# A nanobody against the Gar1 protein of a Hadesarchaea archaeon

The surface that the binder came to cover on its target, the H/ACA RNA-protein complex protein Gar1 from a Hadesarchaea archaeon, is built from strands and loops. The strand residues there are mostly nonpolar, while the loops carry several charged side chains. All structures and binding effects described here were inferred by computation, not observed in experiments.

Target sequence: MKAAGKLLHVTPTGGICKFEIEPRMGQPVLDREGRRIGNVTDIFGPVKHPYVKIKPAKGIQLKELVGKSVFV

Starting nanobody (VHH): QVQLQESGGGLVQPGGSLRLSCAASGSSGKILAMGWYRQDPGKGRELVALIDEGGYITYAGSVKGRFTISRDNAKNTVYLEMSSLKPEDTAVYYCNAEYDMGYSDDERFWGQGTQVTVSS

Co-folded model of the target and the binder:
């Protein structure tokens, strides 16, 4: 897996990340330990550095991950 | 009660190949993801490969191009084809399955582990 970006903040509908790469819809997003933390549900903004919304995986508290790197 | 049965580990020389299997049983819950993790003595578990219900695959950078994960949904079984094995791949390999059980918060299950040793 490789570093994709960071989790910026959490909304009621999911986590908002800023990516340095372009993901695909539905793609699993992981923490540094390789745990699946969610999947991509929306991609918007600049093509090269998109904003990415993720739906949290069951049992994941995205608020604890704000400011941390996310991986694909 | 979920059980994960791993098999296929062993001793191989550098450059060799192994195929790991992991069969999940004991639940009618939906499998959301299955994968392989490995652990060196004295270290935490690290991701090797993950495949989710949509067929999306993630590899650790250290194994990309050498290892292939696949899944047989009819058998609830995940496979790891390992080729071009290196001494650095020596570890206990653990299967993991993530379920949607509906009623329970306990949704991630681990196998017992299978030893892979790569040594000349």
């Amino acid at each position: 897996m490789k570093a994709a970006g960071k989790l910026l903040h959490v909304t009621p509908t999911g986590g908002i990340c800023k990516f340095e790469i372009e993901p695909r819809m539905g793609q699993p997003v992981l923490d540094r330990e390789g745990r699946r933390i969610g999947n991509v549900t929306d991609i918007f903004g600049p093509v090269k550095h998109p904003y990415v919304k993720i739906k949290p995986a069951k049992g994941i508290q995205l608020k604890e991950l704000v400011g941390k790197s996310v991986f694909v | 009660q979920v059980q994960l049965q791993e098999s296929g580990g062993g001793l191989v020389q550098p450059g060799g190949s192994l195929r790991l299997s992991c069969a999940a049983s004991g639940s009618s819950g939906k499998i959301l993801a299955m994968g392989w993790y490995r652990q060196d003595p004295g270290k935490g578990r690290e991701l090797v490969a993950l495949i989710d219900e949509g067929g999306y695959i993630t590899y650790a950078g250290s194994v990309k191009g050498r290892f292939t994960i696949s899944r047989d949904n009819a058998k609830n079984t995940v496979y790891l084809e390992m080729s071009s094995l290196k001494p650095e791949d020596t570890a206990v390999y653990y299967c993991n399955a993530e379920y949607d059980m509906g009623y329970s918060d306990d949704e991630r299950f681990w196998g017992q582990g299978t030893q892979v040793t790569v040594s000349s």

Residues are numbered sequentially along each chain, not by an antibody scheme. Each round made substitutions in the current lead, the best binder so far, and was judged against it. The starting design had no reliable modelled position on Gar1.

## Round 1: tyrosine in place of Arg108

The binder's Arg108, in CDR3, had no assignable partner when tyrosine replaced it. Predicted affinity declined from that of the starting design. The variant also lacked a dependable pose, so no contact explains the cost of trading a positive charge for a ring.

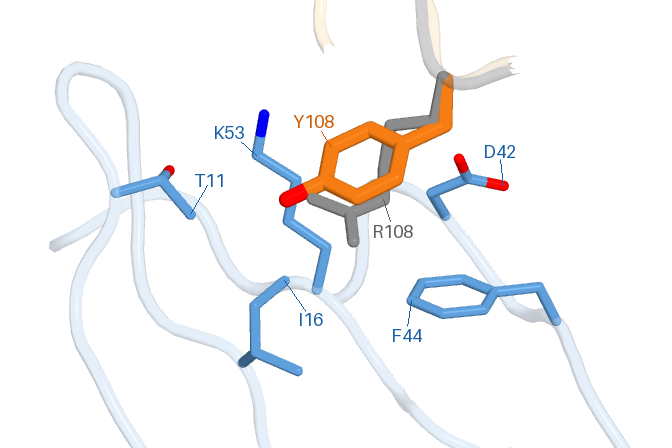
Tyrosine in place of Arg108 near target Ile16, Asp42 and Phe44, with the old binder laid onto the new pose, the old side chain gray, the new one orange and target residues blue. These views use one predicted model apiece and draw its polar contacts as dashes; a bond that most other predictions lack is treated as absent in the text.

## Round 2: lysine in place of Glu98

Lysine reversed the charge of the binder's Glu98, another CDR3 residue without known contacts. By the model's reckoning, the variant was a weaker binder than the current lead. Its placement remained uncertain, leaving the cause open.

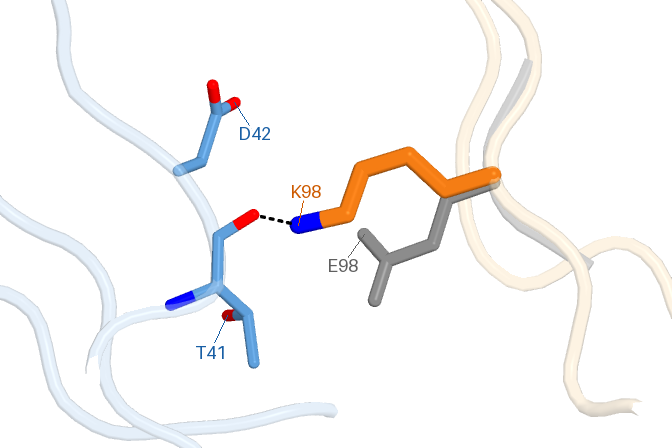
Lysine in place of Glu98 near target Thr41 and Asp42, with the old binder laid onto the new pose.

## Round 3: histidine in place of Ala33, leucine in place of Arg108

These substitutions enlarged the binder's Ala33 in CDR1 and made position 108 nonpolar; neither original residue had a defined contact. The computed verdict for binding was impairment. No trustworthy pose emerged, and the two effects could not be separated.

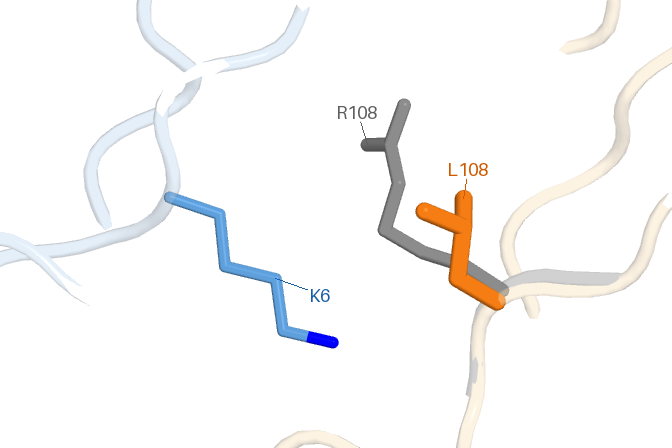
Leucine in place of Arg108 near target Lys6, with the old binder laid onto the new pose.

## Round 4: tryptophan in place of Glu107

The binder's Glu107, in CDR3 and likewise without an established partner, gave way to tryptophan. Carrying it, the binder was impaired in predicted binding. The large ring did not secure a definite position on Gar1.

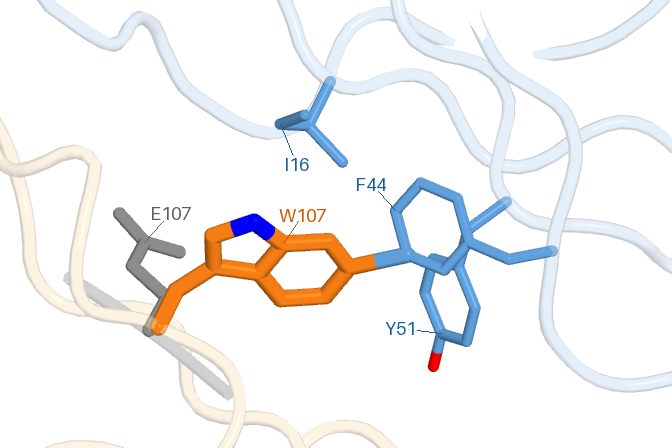
Tryptophan in place of Glu107 near target Ile16, Phe44 and Tyr51, with the old binder laid onto the new pose.

## Round 5: tyrosine in place of Leu32, tryptophan in place of Glu98

Aromatic rings replaced the binder's Leu32 in CDR1 and Glu98 in CDR3, whose contacts were still undefined. With both, the binder was predicted to hold the target less firmly. The pose stayed unresolved, and neither ring could be singled out.

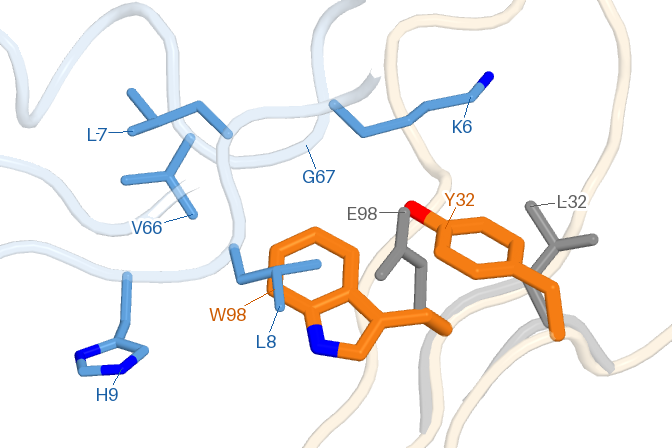
Tyrosine in place of Leu32 and tryptophan in place of Glu98 near target Lys6 to His9, Val66 and Gly67, with the old binder laid onto the new pose.

## Round 6: glutamine in place of Leu32, glutamate in place of Asp100

Glutamine made the binder's position 32 polar, and glutamate lengthened the acid at position 100 in CDR3. Neither old residue had a known partner. The computed effect on binding was a reduction. Without a credible pose, the starting design remained the current lead for no visible structural reason.

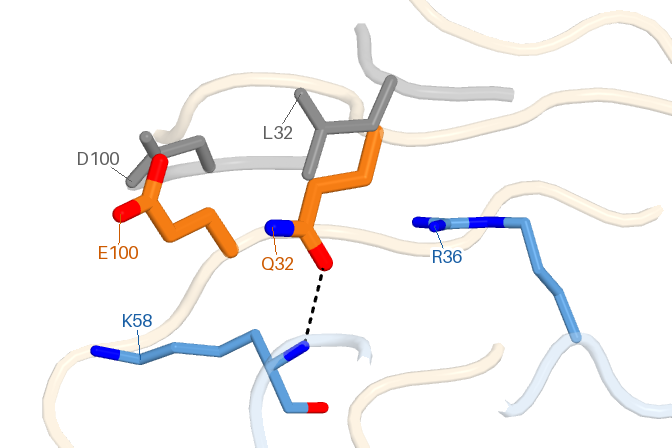
Glutamine in place of Leu32 and glutamate in place of Asp100, with target Arg36 and Lys58.

## Round 7: valine in place of Thr58

The binder's Thr58, in CDR2, had no assignable contacts. Valine kept its branched shape but exchanged the hydroxyl for a methyl group. Predicted affinity improved, and the variant became the current lead.

The complex now had a well-defined pose, with Val58 resting against the target's Met1, Pro28 and Leu30. These nonpolar side chains probably favored a methyl group because a hydroxyl would give up its water there with little hydrogen bonding in return.

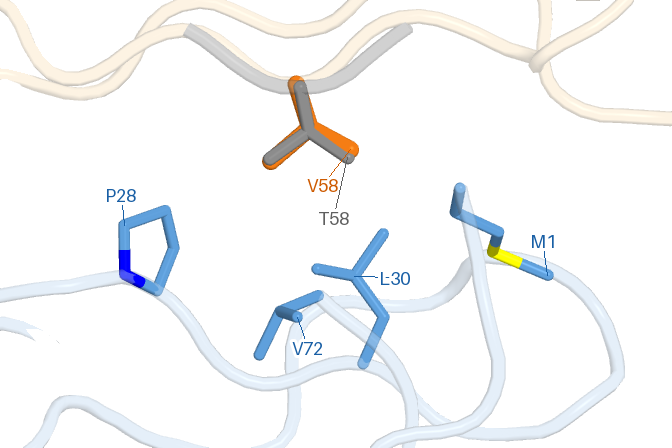
Valine in place of Thr58, with target Met1, Pro28, Leu30 and Val72.

## Round 8: arginine in place of Gly54, phenylalanine in place of Tyr56

Both substitutions lay in CDR2. The binder's Gly54 had no consistent contact, while its Tyr56 hydrogen-bonded to the backbone of target Met25 and lay against Gly26, Gln27 and Pro28. The model rated the variant a stronger binder, and both substitutions were carried forward.

Arg54 only grazed the target's Met25 and Gly26. Phe56 gave up the hydrogen bond, kept the ring's packing and added target Arg24. Elsewhere, the binder's Leu47 met target Gly34, its Val58 shifted from target Pro28 to Val72, and its Asp52 lost a hydrogen bond to target Asn39. The interface may have settled into a closer fit, although neither substitution could be credited alone.

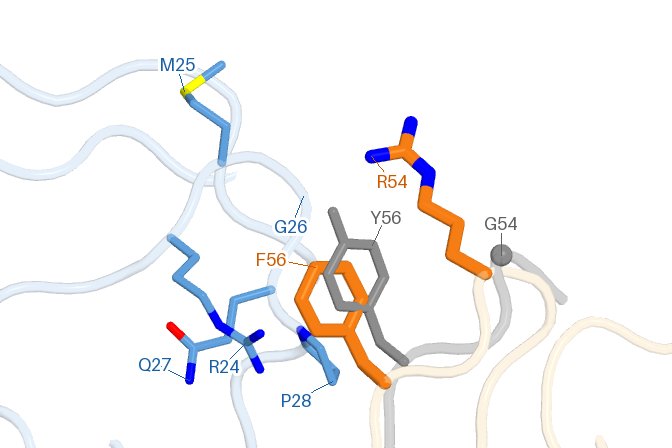
Arginine in place of Gly54 and phenylalanine in place of Tyr56, with target Arg24 to Pro28.

## Round 9: tyrosine in place of Glu98, lysine in place of Asp105

In the current lead, Glu98 formed a salt bridge with target Arg36, and Asp105 brushed target Lys58. With tyrosine and lysine in their places, the computed verdict was severe impairment.

The binder no longer had a reliable pose. Removing two acids and adding a positive charge opposite basic target loops plausibly undid an electrostatic match, though each substitution's share was unknown.

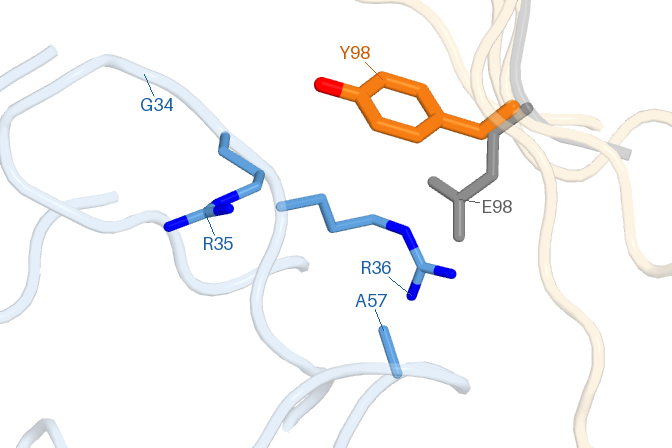
Tyrosine in place of Glu98 near target Gly34, Arg35, Arg36 and Ala57, with the variant laid onto the earlier design's pose.

## Round 10: asparagine in place of Tyr59

The binder's Tyr59, in CDR2, made a backbone-to-backbone hydrogen bond with target Met1. Carrying asparagine there, the binder was essentially unchanged in predicted binding, and the current lead stood. Asn59 made the same bond, which suggests that the main chain mattered more here than the side chain.

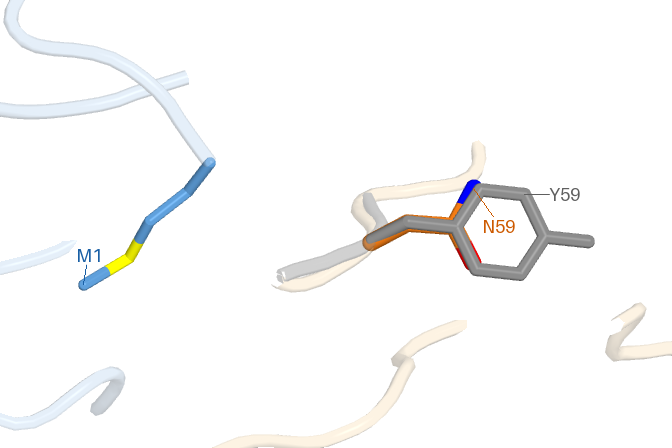
Asparagine in place of Tyr59, with target Met1.

## Round 11: threonine in place of Val58

This substitution restored the original residue where the binder's Val58 touched target Met1, Leu30 and Val72. With threonine, the binder was predicted to hold the target far less firmly.

Thr58 still reached the target's Met1 and Leu30 but lost Val72. Because the two side chains are nearly the same size, the result pointed to polarity as the likely cause, in agreement with round 7.

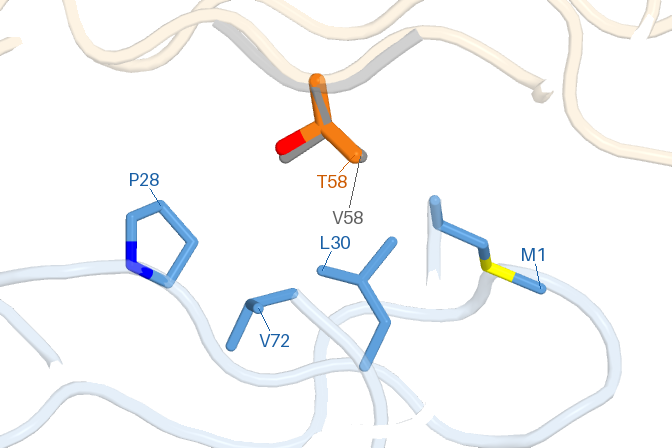
Threonine in place of Val58, with target Met1, Pro28, Leu30 and Val72.

## Round 12: asparagine in place of Asp106

The binder's Asp106, in CDR3, lay against target Lys58 without forming a salt bridge. Asparagine preserved its shape and removed its charge. The computed effect on binding was an improvement, and the variant became the current lead.

Asn106 kept the packing and gained a backbone-to-backbone hydrogen bond with target Lys58. The binder's Asp105 now pressed against target Gly59, while its Arg108 lost a hydrogen bond to the backbone of target Arg36. Since the new bond involved the main chain, the amide probably helped indirectly, by letting the loop sit differently.

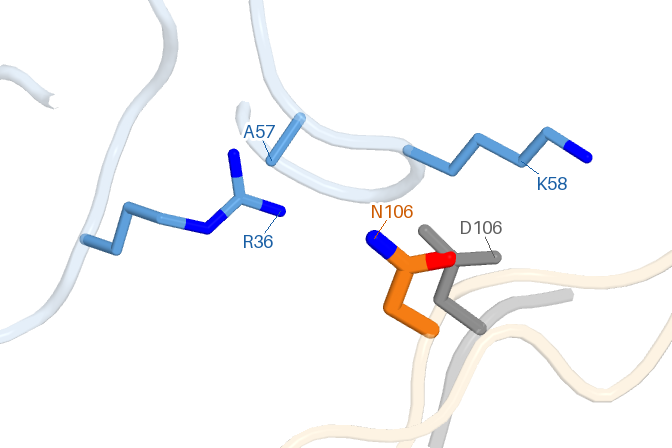
Asparagine in place of Asp106, with target Arg36, Ala57 and Lys58.

## Round 13: tyrosine in place of Phe56, threonine in place of Val58

Hydroxyls returned to two CDR2 positions. The binder's Phe56 had covered target Arg24, Gly26, Gln27 and Pro28, and its Val58 had met Met1, Leu30 and Val72. Predicted affinity fell steeply from that of the current lead.

The pose became uncertain. Threonine alone had been very costly in round 11, whereas Tyr56 had been compatible with a defined pose in round 7, so position 58 may account for much of the loss.

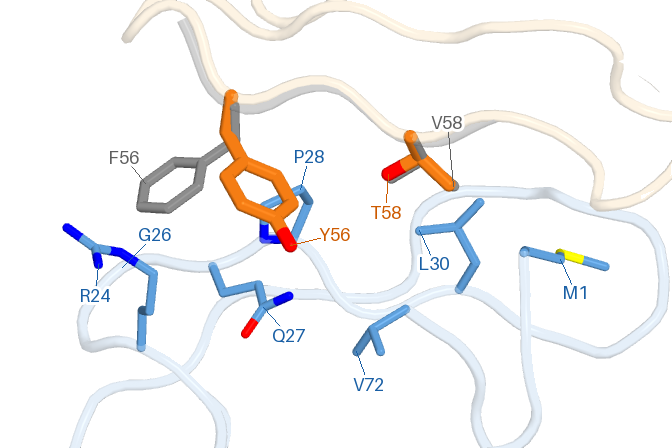
Tyrosine in place of Phe56 and threonine in place of Val58 near target Met1, Arg24, Pro28, Leu30 and Val72, with the variant laid onto the earlier design's pose.

## Round 14: serine in place of Phe56, alanine in place of Asn106

Smaller residues replaced the binder's Phe56, which spanned target Arg24 and Gly26 to Pro28, and its Asn106, which packed and hydrogen-bonded with target Lys58. By the model's reckoning, this was a much weaker binder, with no dependable pose. Serine could hardly cover the ring's footprint, and alanine may have loosened CDR3, but the effects were not separated.

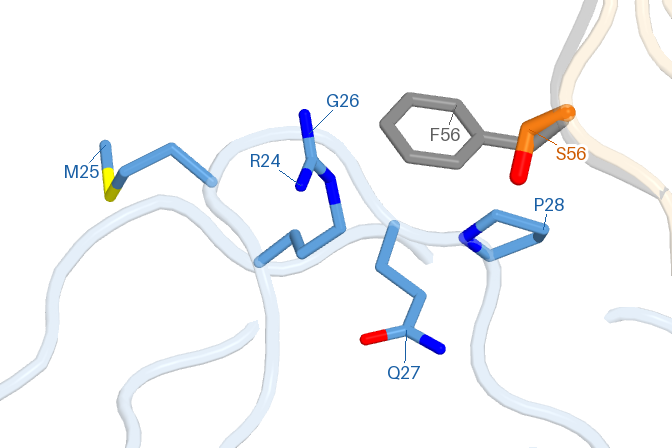
Serine in place of Phe56 near target Arg24 to Pro28, with the variant laid onto the earlier design's pose.

## Round 15: aspartate in place of Ser104, tryptophan in place of Asp105

In CDR3, the binder's Ser104 skimmed target Lys58 and its Asp105 rested on target Gly59. With aspartate and tryptophan introduced, the computed verdict was no appreciable change, and the current lead was kept.

Both new residues made only glancing contact with the target's Lys58 and Gly59. These positions seemed peripheral, although moving the acid by one residue also preserved the loop's net charge.

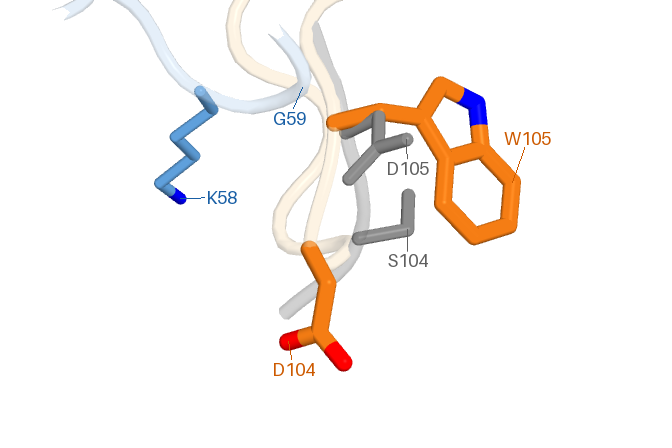
Aspartate in place of Ser104 and tryptophan in place of Asp105, with target Lys58 and Gly59.

## Round 16: methionine in place of Phe56, arginine in place of Asp100

Methionine replaced the binder's ring over target Arg24 and Gly26 to Pro28, and arginine replaced Asp100, which formed a salt bridge with target Lys58. Carrying both, the binder was greatly impaired in predicted binding and lost its defined pose. Repulsion from target Lys58 and the loss of a flat packing surface were both plausible causes.

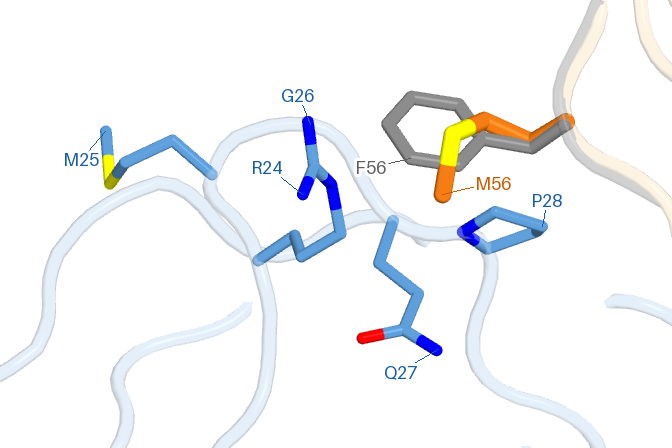
Methionine in place of Phe56 near target Arg24 to Pro28, with the variant laid onto the earlier design's pose.

## What this target wants from a binder

The best design came from round 12 and carried Arg54, Phe56, Val58 and Asn106. It had a confidently modelled interface and was predicted to bind far better than the starting design.

Final sequence: QVQLQESGGGLVQPGGSLRLSCAASGSSGKILAMGWYRQDPGKGRELVALIDERGFIVYAGSVKGRFTISRDNAKNTVYLEMSSLKPEDTAVYYCNAEYDMGYSDNERFWGQGTQVTVSS

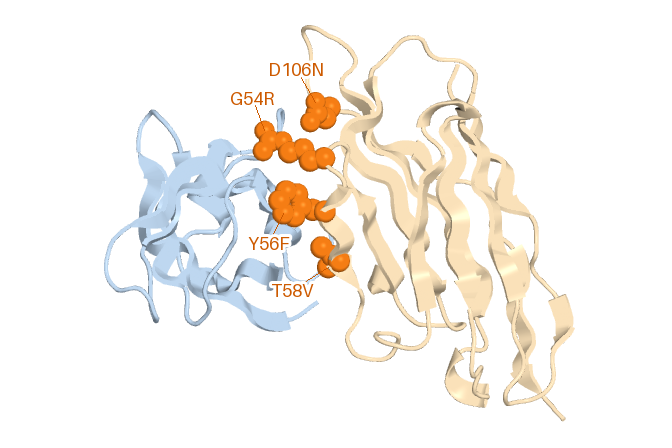
The whole final complex, with the target pale blue, the binder pale orange and the side chains that differ from the start as orange spheres.

The predictions favor nonpolar contact between CDR2 and the target's strands. The clearest preference is for valine at binder position 58, against target Met1, Leu30 and Val72. An aromatic ring at position 56 appears to suit target Arg24 and Gly26 to Pro28, although that position was never changed alone.

In CDR3, they favor acids where salt bridges form, with binder Glu98 facing target Arg36 and binder Asp100 facing target Lys58, though this evidence comes largely from paired substitutions. At position 106, neutral asparagine is preferred to aspartate. Backbone hydrogen bonds from binder positions 59 and 106, and one from framework Tyr37 to the backbone of target Gly34, support the interface. Positions 59, 104 and 105 seem more tolerant of side-chain changes.

The predictions argue against a hydroxyl at position 58 and, less directly, against losing the ring at 56 or replacing CDR3 acids with positive residues. The binder's Arg108 remains close to the like charge of target Arg35, but its replacements were tried only before a pose had formed and gave no predicted gain.